The site on this Bacillales acyl-CoA thioester hydrolase posed a problem of mixed chemistry. Its strands and loops placed valines, prolines and tryptophan beside charged side chains, so a binder had to cover nonpolar surface without leaving polar groups stranded away from water. All structures and binding outcomes described here were predicted by computation, and none came from an experiment.

The target sequence was: MLTQASWFTHPLRVRYQETDQMGVVFHGNYVTWFEIGRTEWIRNAGYSYKEIEANGLLLPVVDLECRYILPARYDDMVIVCTRIGACTPVRVTFESQVRRVGKEEFEAGVFAGSDQLPGELLVEGGTKHVWVNASWQPARLNKVMPELFNLLLTK

The starting nanobody was: QVQLVESGGGLVQAGGSLRLSCTASGYISRFFIMAWYRQAPGKERELVAAITSLGGTGYADSVKGRFTISRDNTKNTVSLQMDSLKPEDTAVYYCNAYRFPLGSDDVEEFWGQGTQVTVSS

This is the structural model for those sequences.
Amino acid sequence: MLTQASWFTHPLRVRYQETDQMGVVFHGNYVTWFEIGRTEWIRNAGYSYKEIEANGLLLPVVDLECRYILPARYDDMVIVCTRIGACTPVRVTFESQVRRVGKEEFEAGVFAGSDQLPGELLVEGGTKHVWVNASWQPARLNKVMPELFNLLLTK
Amino acid sequence: QVQLVESGGGLVQAGGSLRLSCTASGYISRFFIMAWYRQAPGKERELVAAITSLGGTGYADSVKGRFTISRDNTKNTVSLQMDSLKPEDTAVYYCNAYRFPLGSDDVEEFWGQGTQVTVSS
């Protein structure tokens, strides 16, 4: 059992408040969806951002890439796909995709553990983060939370 | 070689305002975090405010609502607007920045020489 760079998926139904007057998702909302994906990825791995902060660590975003390929529209069924990219003691990268899916894929609530993702690619990108302590100085995750660091290396 | 150049320090009355500025000189590069720290005599250096390359900010509780950090990425300049100054804000204020060298995951750390801020009662 194992897949390096396996995708984790989180289903999302596009809400009216997320769309603009043209009936498409406002581009900034994809960034929020990337965050939802990362939050749920970490929780699925057995942690939470609340626990990480309780250990004196913050994980600010220092770089964002977001390529808009096709728009999502009100009431679309999408999956937010997240996986670990590069990981060092100080830095972690998340890769992200948003894909439109059909009813069966959406209602199954799929957590894919494979290199294949269903549906139509709408947005792809990711975020780069730096571990910092409460004083906003770079911190080494392998020293502060070594079990989490080892988990990030294996996923 | 990168140098951080601070300006704007000085003497100010309690309740007044002061604006600090810090500009990177030498090589032009993007810093993923820039920050202001301060150190009062007999105390440890402490965070005042930090800002990421994407505009996310953090503030020490003692300055929230009174200080505002801002950043001009095109000039590699970070500023600290300090309003409603108190005598306890008296300290040497240091500009700080972090980047990654090309081809490396190590963090490169830079500090300015510091600028004195004195708030008189």
């Amino acid at each position: 059992m194992l897949t390096q760079a396996s995708w984790f998926t989180h289903p999302l139904r596009v809400r009216y408040q997320e769309t603009d007057q043209m009936g498409v998702v406002f581009h900034g909302n994809y960034v929020t969806w990337f965050e939802i994906g990362r939050t749920e990825w970490i929780r699925n791995a057995g942690y939470s951002y609340k626990e990480i902060e309780a250990n004196g660590l913050l994980l600010p975003v220092v770089d964002l890439e977001c390529r808009y390929i096709l728009p999502a529209r009100y009431d679309d069924m999408v999956i937010v796909c997240t996986r670990i990219g590069a990981c060092t003691p100080v830095r972690v990268t998340f890769e992200s995709q948003v894909r439109r899916v059909g009813k069966e894929e959406f209602e199954a609530g799929v957590f894919a553990g494979s290199d294949q993702l269903p549906g139509e690619l709408l947005v792809e990108g990711g975020t780069k983060h730096v571990w910092v302590n409460a004083s906003w100085q770079p911190a080494r995750l392998n020293k502060v939370m070594p079990e989490l660091f080892n988990l990030l290396l294996t996923k | 070689q990168v140098q951080l150049v601070e300006s704007g320090g000085g003497l100010v009355q309690a309740g007044g305002s002061l604006r600090l500025s810090c500009t990177a000189s030498g090589y032009i590069s993007r810093f993923f975090i820039m920050a202001w720290y301060r150190q009062a005599p007999g105390k440890e250096r402490e965070l005042v405010a930090a800002i990421t390359s994407l505009g996310g900010t953090g503030y020490a509780d003692s300055v929230k609502g009174r200080f505002t950090i801002s950043r001009d990425n095109t000039k590699n300049t970070v500023s600290l607007q300090m309003d409603s100054l108190k005598p306890e804000d008296t300290a040497v204020y240091y500009c700080n920045a972090y980047r990654f060298p090309l081809g490396s995951d190590d963090v490169e750390e830079f500090w300015g020489q510091g600028t004195q801020v004195t708030v008189s009662s």

Numbering ran sequentially along each chain, not by an antibody scheme. Each candidate carried one substitution in the baseline, the best design up to that point.

D106E, in CDR3, made the nanobody more likely to bind, by the model, and entered the baseline. Asp106 had only grazed the target's Arg140, and Glu106, with the same charge and one more methylene, found no lasting partner. The contacts at this position did not explain the gain.

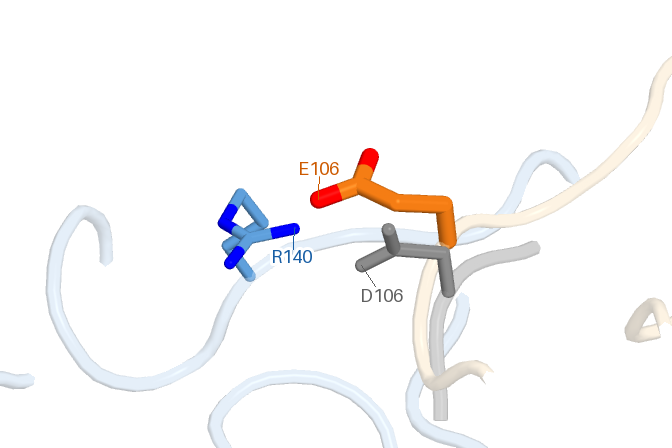
D106E is shown near target Arg140, with the old side chain in gray, the new one in orange and the target in blue. Throughout, dashed lines are the polar contacts of just the one model drawn; the description keeps to bonds found in a majority of the models.

With F100I, also in CDR3, predicted binding became far less likely. Phe100 had rested against the target's Val90, Arg91 and Val130, whereas isoleucine reached only Arg91. Binder Val107 picked up Val90, but binder Ile33 lost target Trp136, and binder Asp105 lost its hydrogen bond to target Thr88 and its salt bridge to Arg91. A smaller, branched side chain apparently could not span the patch.

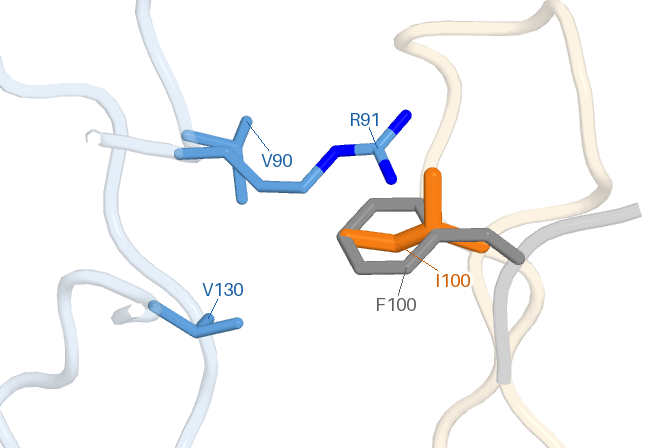
F100I is shown with target Val90, Arg91 and Val130.

The CDR1 substitution I33R left the candidate far less likely to bind, by the model. Ile33 had lain against target Trp136, and with arginine the complex could not be placed reliably. A long, charged side chain probably fitted poorly where a compact hydrocarbon had met the indole ring.

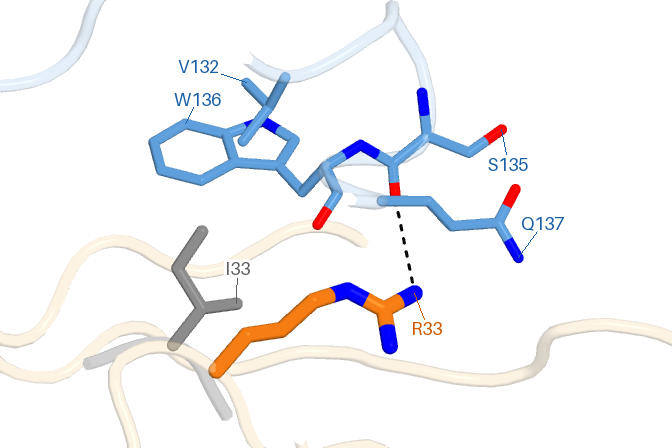
I33R is shown with target Val132, Ser135, Trp136 and Gln137.

S104D, in CDR3, left the modelled likelihood of binding about the same and was not kept. Ser104 had formed a backbone hydrogen bond with target Arg91, while aspartate merely brushed that residue. Adding a negative charge near an arginine did not produce a salt bridge.

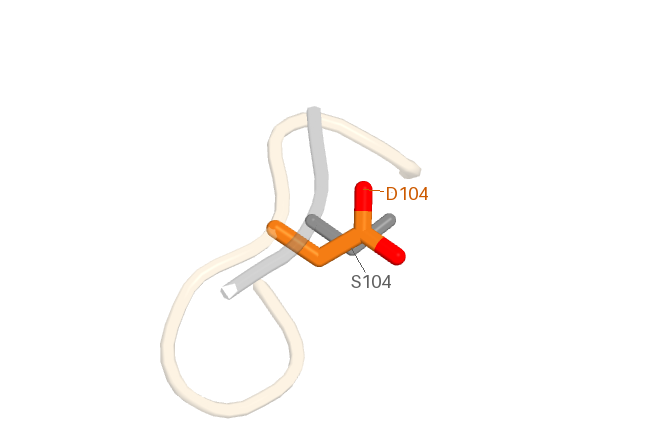
S104D is shown with no target residue close enough to draw.

The candidate carrying F100V in CDR3 was predicted to be far less likely to bind. Like isoleucine, valine kept target Arg91 but gave up Val90 and Val130. Binder Phe32 also lost target Pro138, and the salt bridge from binder Asp105 to Arg91 disappeared. Hydrophobicity without the reach of a ring seemed insufficient.

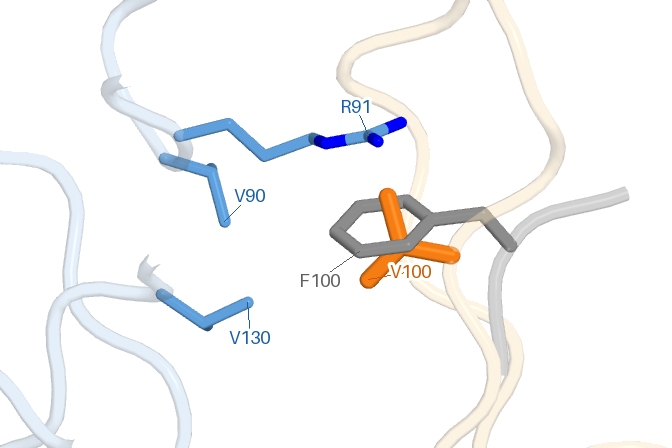
F100V is shown with target Val90, Arg91 and Val130.

Y98R, in CDR3, made binding much less likely in the model. Tyr98 had leaned on the target's Gln137 and Pro138. Arginine kept Pro138 and hydrogen-bonded to the backbone of target Trp136, but binder Phe32 lost Pro138 and binder Asp105 lost its bond to target Thr88. The new hydrogen bond apparently could not replace an aromatic face against proline.

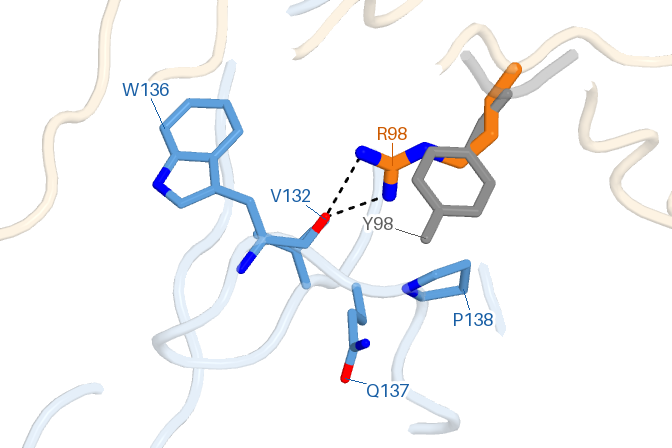
Y98R is shown with target Val132, Trp136, Gln137 and Pro138.

By the model, G56P in CDR2 gave a candidate far less likely to bind. Gly56 had made only glancing contact with target Trp136, and the proline variant had no dependable docked arrangement. Proline restricts the backbone and removes an amide hydrogen, so it may have distorted the loop.

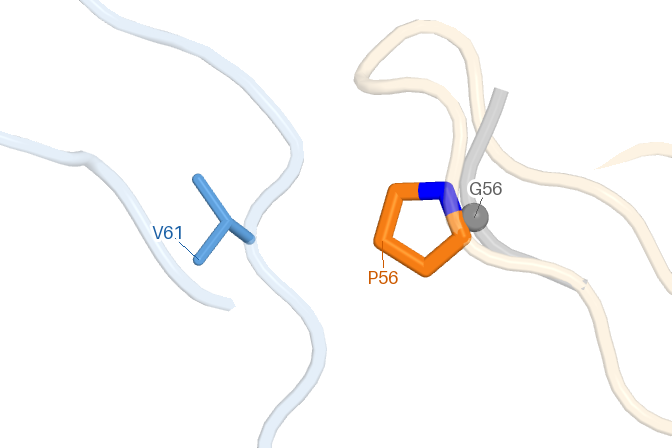
G56P is overlaid on the baseline's pose, beside target Val61.

L54F, also in CDR2, sharply lowered the predicted likelihood of binding. Leu54 had nestled against the target's Val61, Val62 and Asp63, but with phenylalanine the binder's position became uncertain. The larger, rigid ring may not have fitted a surface that accommodated leucine.

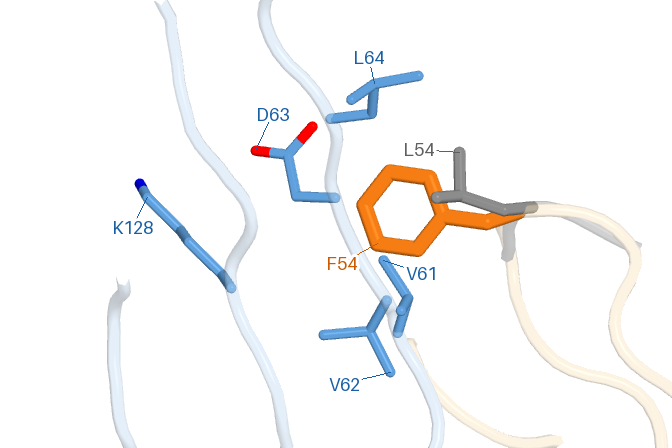
L54F is overlaid on the baseline's pose, with target Val61 to Leu64 and Lys128.

After the CDR3 substitution D105S, the model judged binding far less likely. Asp105 had packed against target Thr88, hydrogen-bonded to it and formed a salt bridge with target Arg91. The variant gave no trustworthy complex, plausibly because short, neutral serine could not replace the carboxylate beside this basic patch.

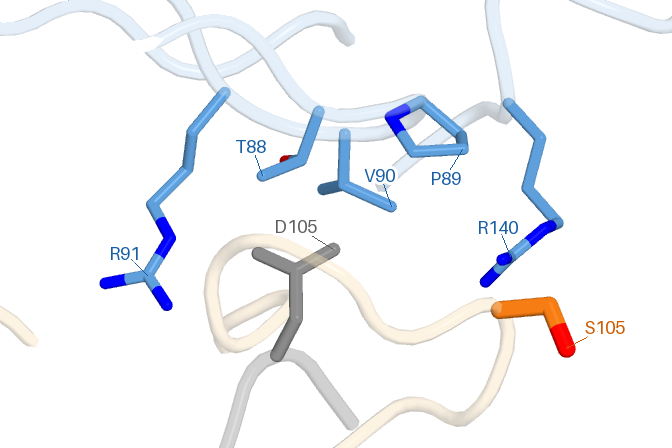
D105S is overlaid on the baseline's pose, with target Thr88 to Arg91 and Arg140.

G58D, in CDR2, produced a candidate much less likely to bind, by the model. Gly58 had sat at the fringe of target Trp136, and no clear binding geometry emerged with aspartate. Glycine may have left room for the indole that a charged side chain would crowd.

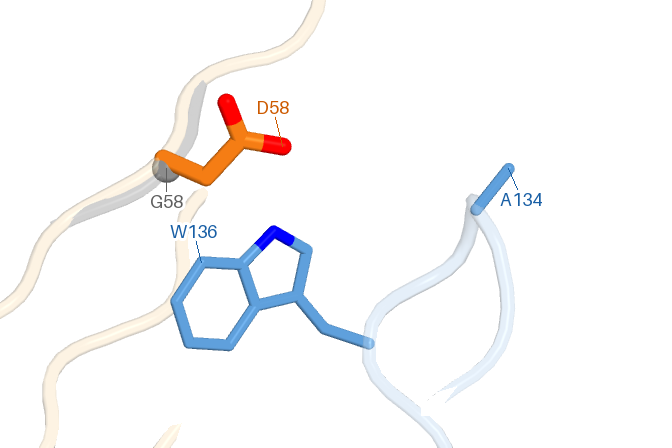
G58D is overlaid on the baseline's pose, with target Ala134 and Trp136.

Binding was computed to be far less likely with Y98S in CDR3. The substitution removed the ring that had covered target Gln137 and Pro138, and the binder could not be positioned with confidence. Together with the arginine result, this suggested that neither length nor a hydroxyl could stand in for the ring.

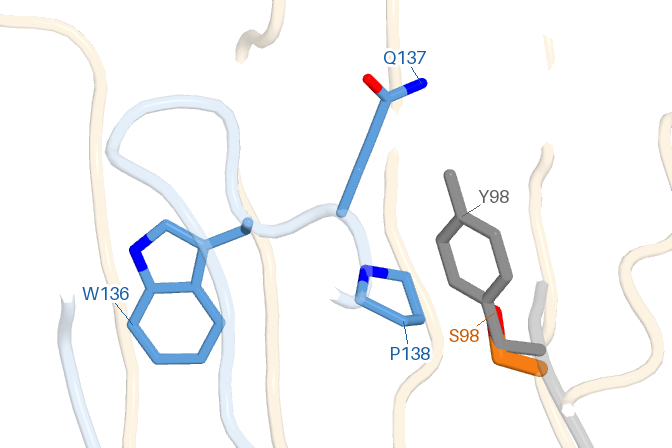
Y98S is shown with target Trp136, Gln137 and Pro138.

The F32M candidate, altered in CDR1, was about as likely to bind as the baseline in the model, and was not carried forward. Phe32 had touched target Val62, Val130 and Pro138, and methionine retained only Val62. Other binder residues seemed to compensate: Ile33 reached Val130, Phe100 reached Pro138, and Pro101 made a backbone hydrogen bond with target Arg91. Binder Asp105, however, lost its polar links to target Thr88 and Arg91.

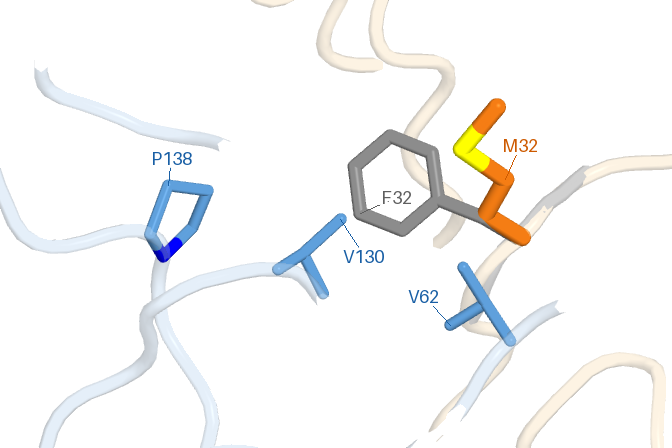
F32M is shown with target Val62, Val130 and Pro138.

G56R, in CDR2, made the nanobody far less likely to bind, according to the model. Glycine had scarcely met target Trp136, yet arginine, like proline, left no credible arrangement of the complex. Such different replacements faring alike suggested a need for glycine's small size or backbone freedom.

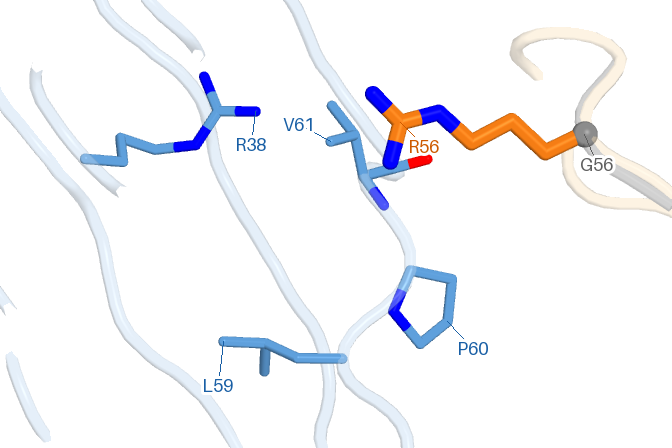
G56R is overlaid on the baseline's pose, with target Arg38, Leu59, Pro60 and Val61.

With F32D in CDR1, the candidate was more likely to bind, by the model, and the substitution joined D106E in the baseline. Like methionine, aspartate kept target Val62 and released Val130 and Pro138, while binder Phe100 gained Pro138. Binder Asp105 left target Thr88 and Arg91, but this time formed a salt bridge and a backbone hydrogen bond with target Arg140. That new pairing, absent with methionine, may have accounted for the gain, although Asp32 itself made no new contact.

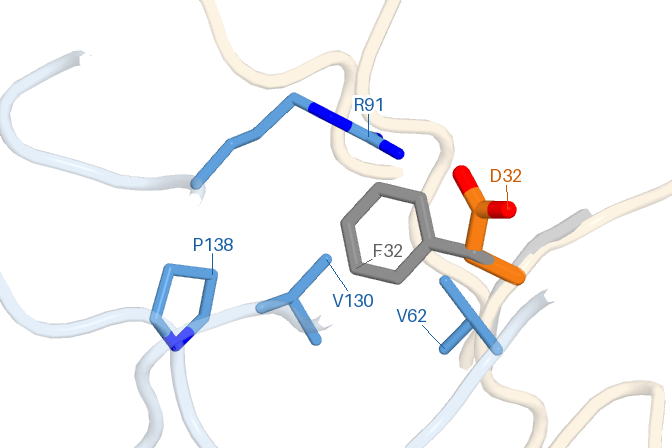
F32D is shown with target Val62, Arg91, Val130 and Pro138.

R30G, in CDR1, made no clear difference to the predicted likelihood of binding, so the baseline kept arginine. Arg30 had hydrogen-bonded to the backbone of target Val62, and glycine made no persistent contact. The bond seemed dispensable, perhaps because water could satisfy the same backbone group.

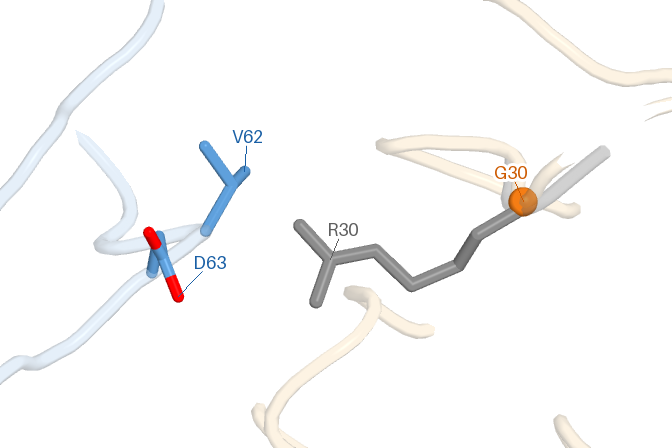
R30G is shown with target Val62 and Asp63.

The model found the CDR3 candidate F100W about as likely to bind as the baseline, which stayed unchanged. Phe100 had covered target Val90, Arg91, Val130 and Pro138. Tryptophan traded the Arg91 packing for a backbone hydrogen bond, kept the rest, reached target Val132 and bonded to the backbone of Val90. Either aromatic side chain appeared to span the patch, and the extra contacts brought no evident benefit.

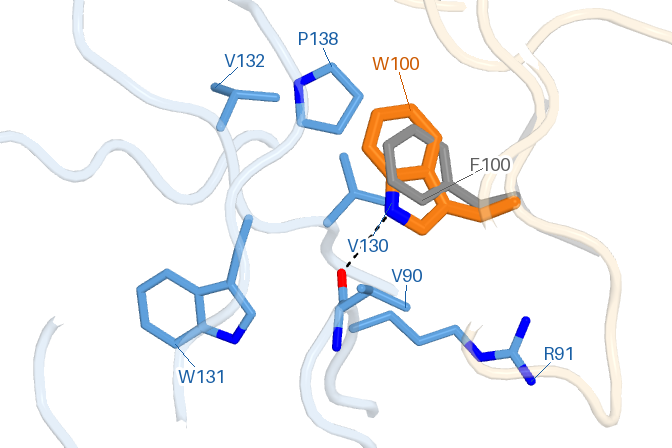
F100W is shown with target Val90, Arg91, Val130 to Val132 and Pro138.

The best design overall combined D106E and F32D. By the model, it was far more likely to bind than the starting nanobody, and its interface was predicted with confidence.

Its sequence was: QVQLVESGGGLVQAGGSLRLSCTASGYISRFDIMAWYRQAPGKERELVAAITSLGGTGYADSVKGRFTISRDNTKNTVSLQMDSLKPEDTAVYYCNAYRFPLGSDEVEEFWGQGTQVTVSS

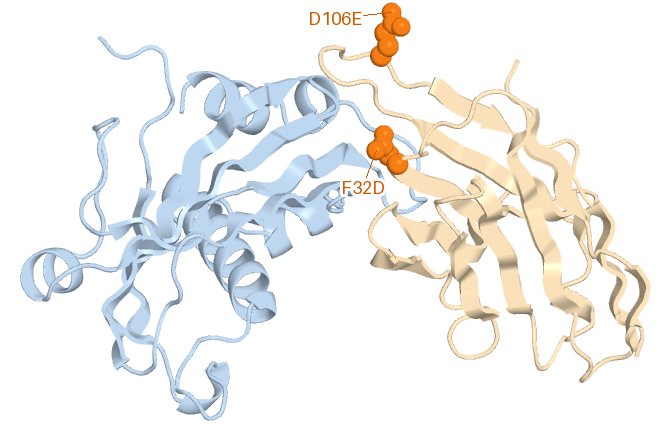
The whole final complex is shown with the target in pale blue, the binder in pale orange and the F32D and D106E side chains as orange spheres.

The predictions favored aromatic side chains at two CDR3 positions: tyrosine at 98 against target Gln137 and Pro138, and phenylalanine or tryptophan at 100 across target Val90, Val130 and Pro138. They also favored a carboxylate at binder position 105, within reach of target Arg91 or Arg140. Aliphatic side chains suited the neighboring surfaces, with binder Leu54 along target Val61 to Asp63 and binder Ile33 against target Trp136. The binder's Tyr37, Leu47, Ala50 and Thr52 also met that tryptophan, but were never varied.

Elsewhere on the binder, aspartate was preferred at 32 and glutamate at 106, apparently for indirect reasons, while positions 30 and 104 each tolerated the one substitution tried. The predictions argued against smaller branched residues at 100, loss of the ring at 98 or the charge at 105, arginine at 33 and phenylalanine at 54. They also argued for keeping the binder's Gly56 and Gly58, however little those residues touched the target.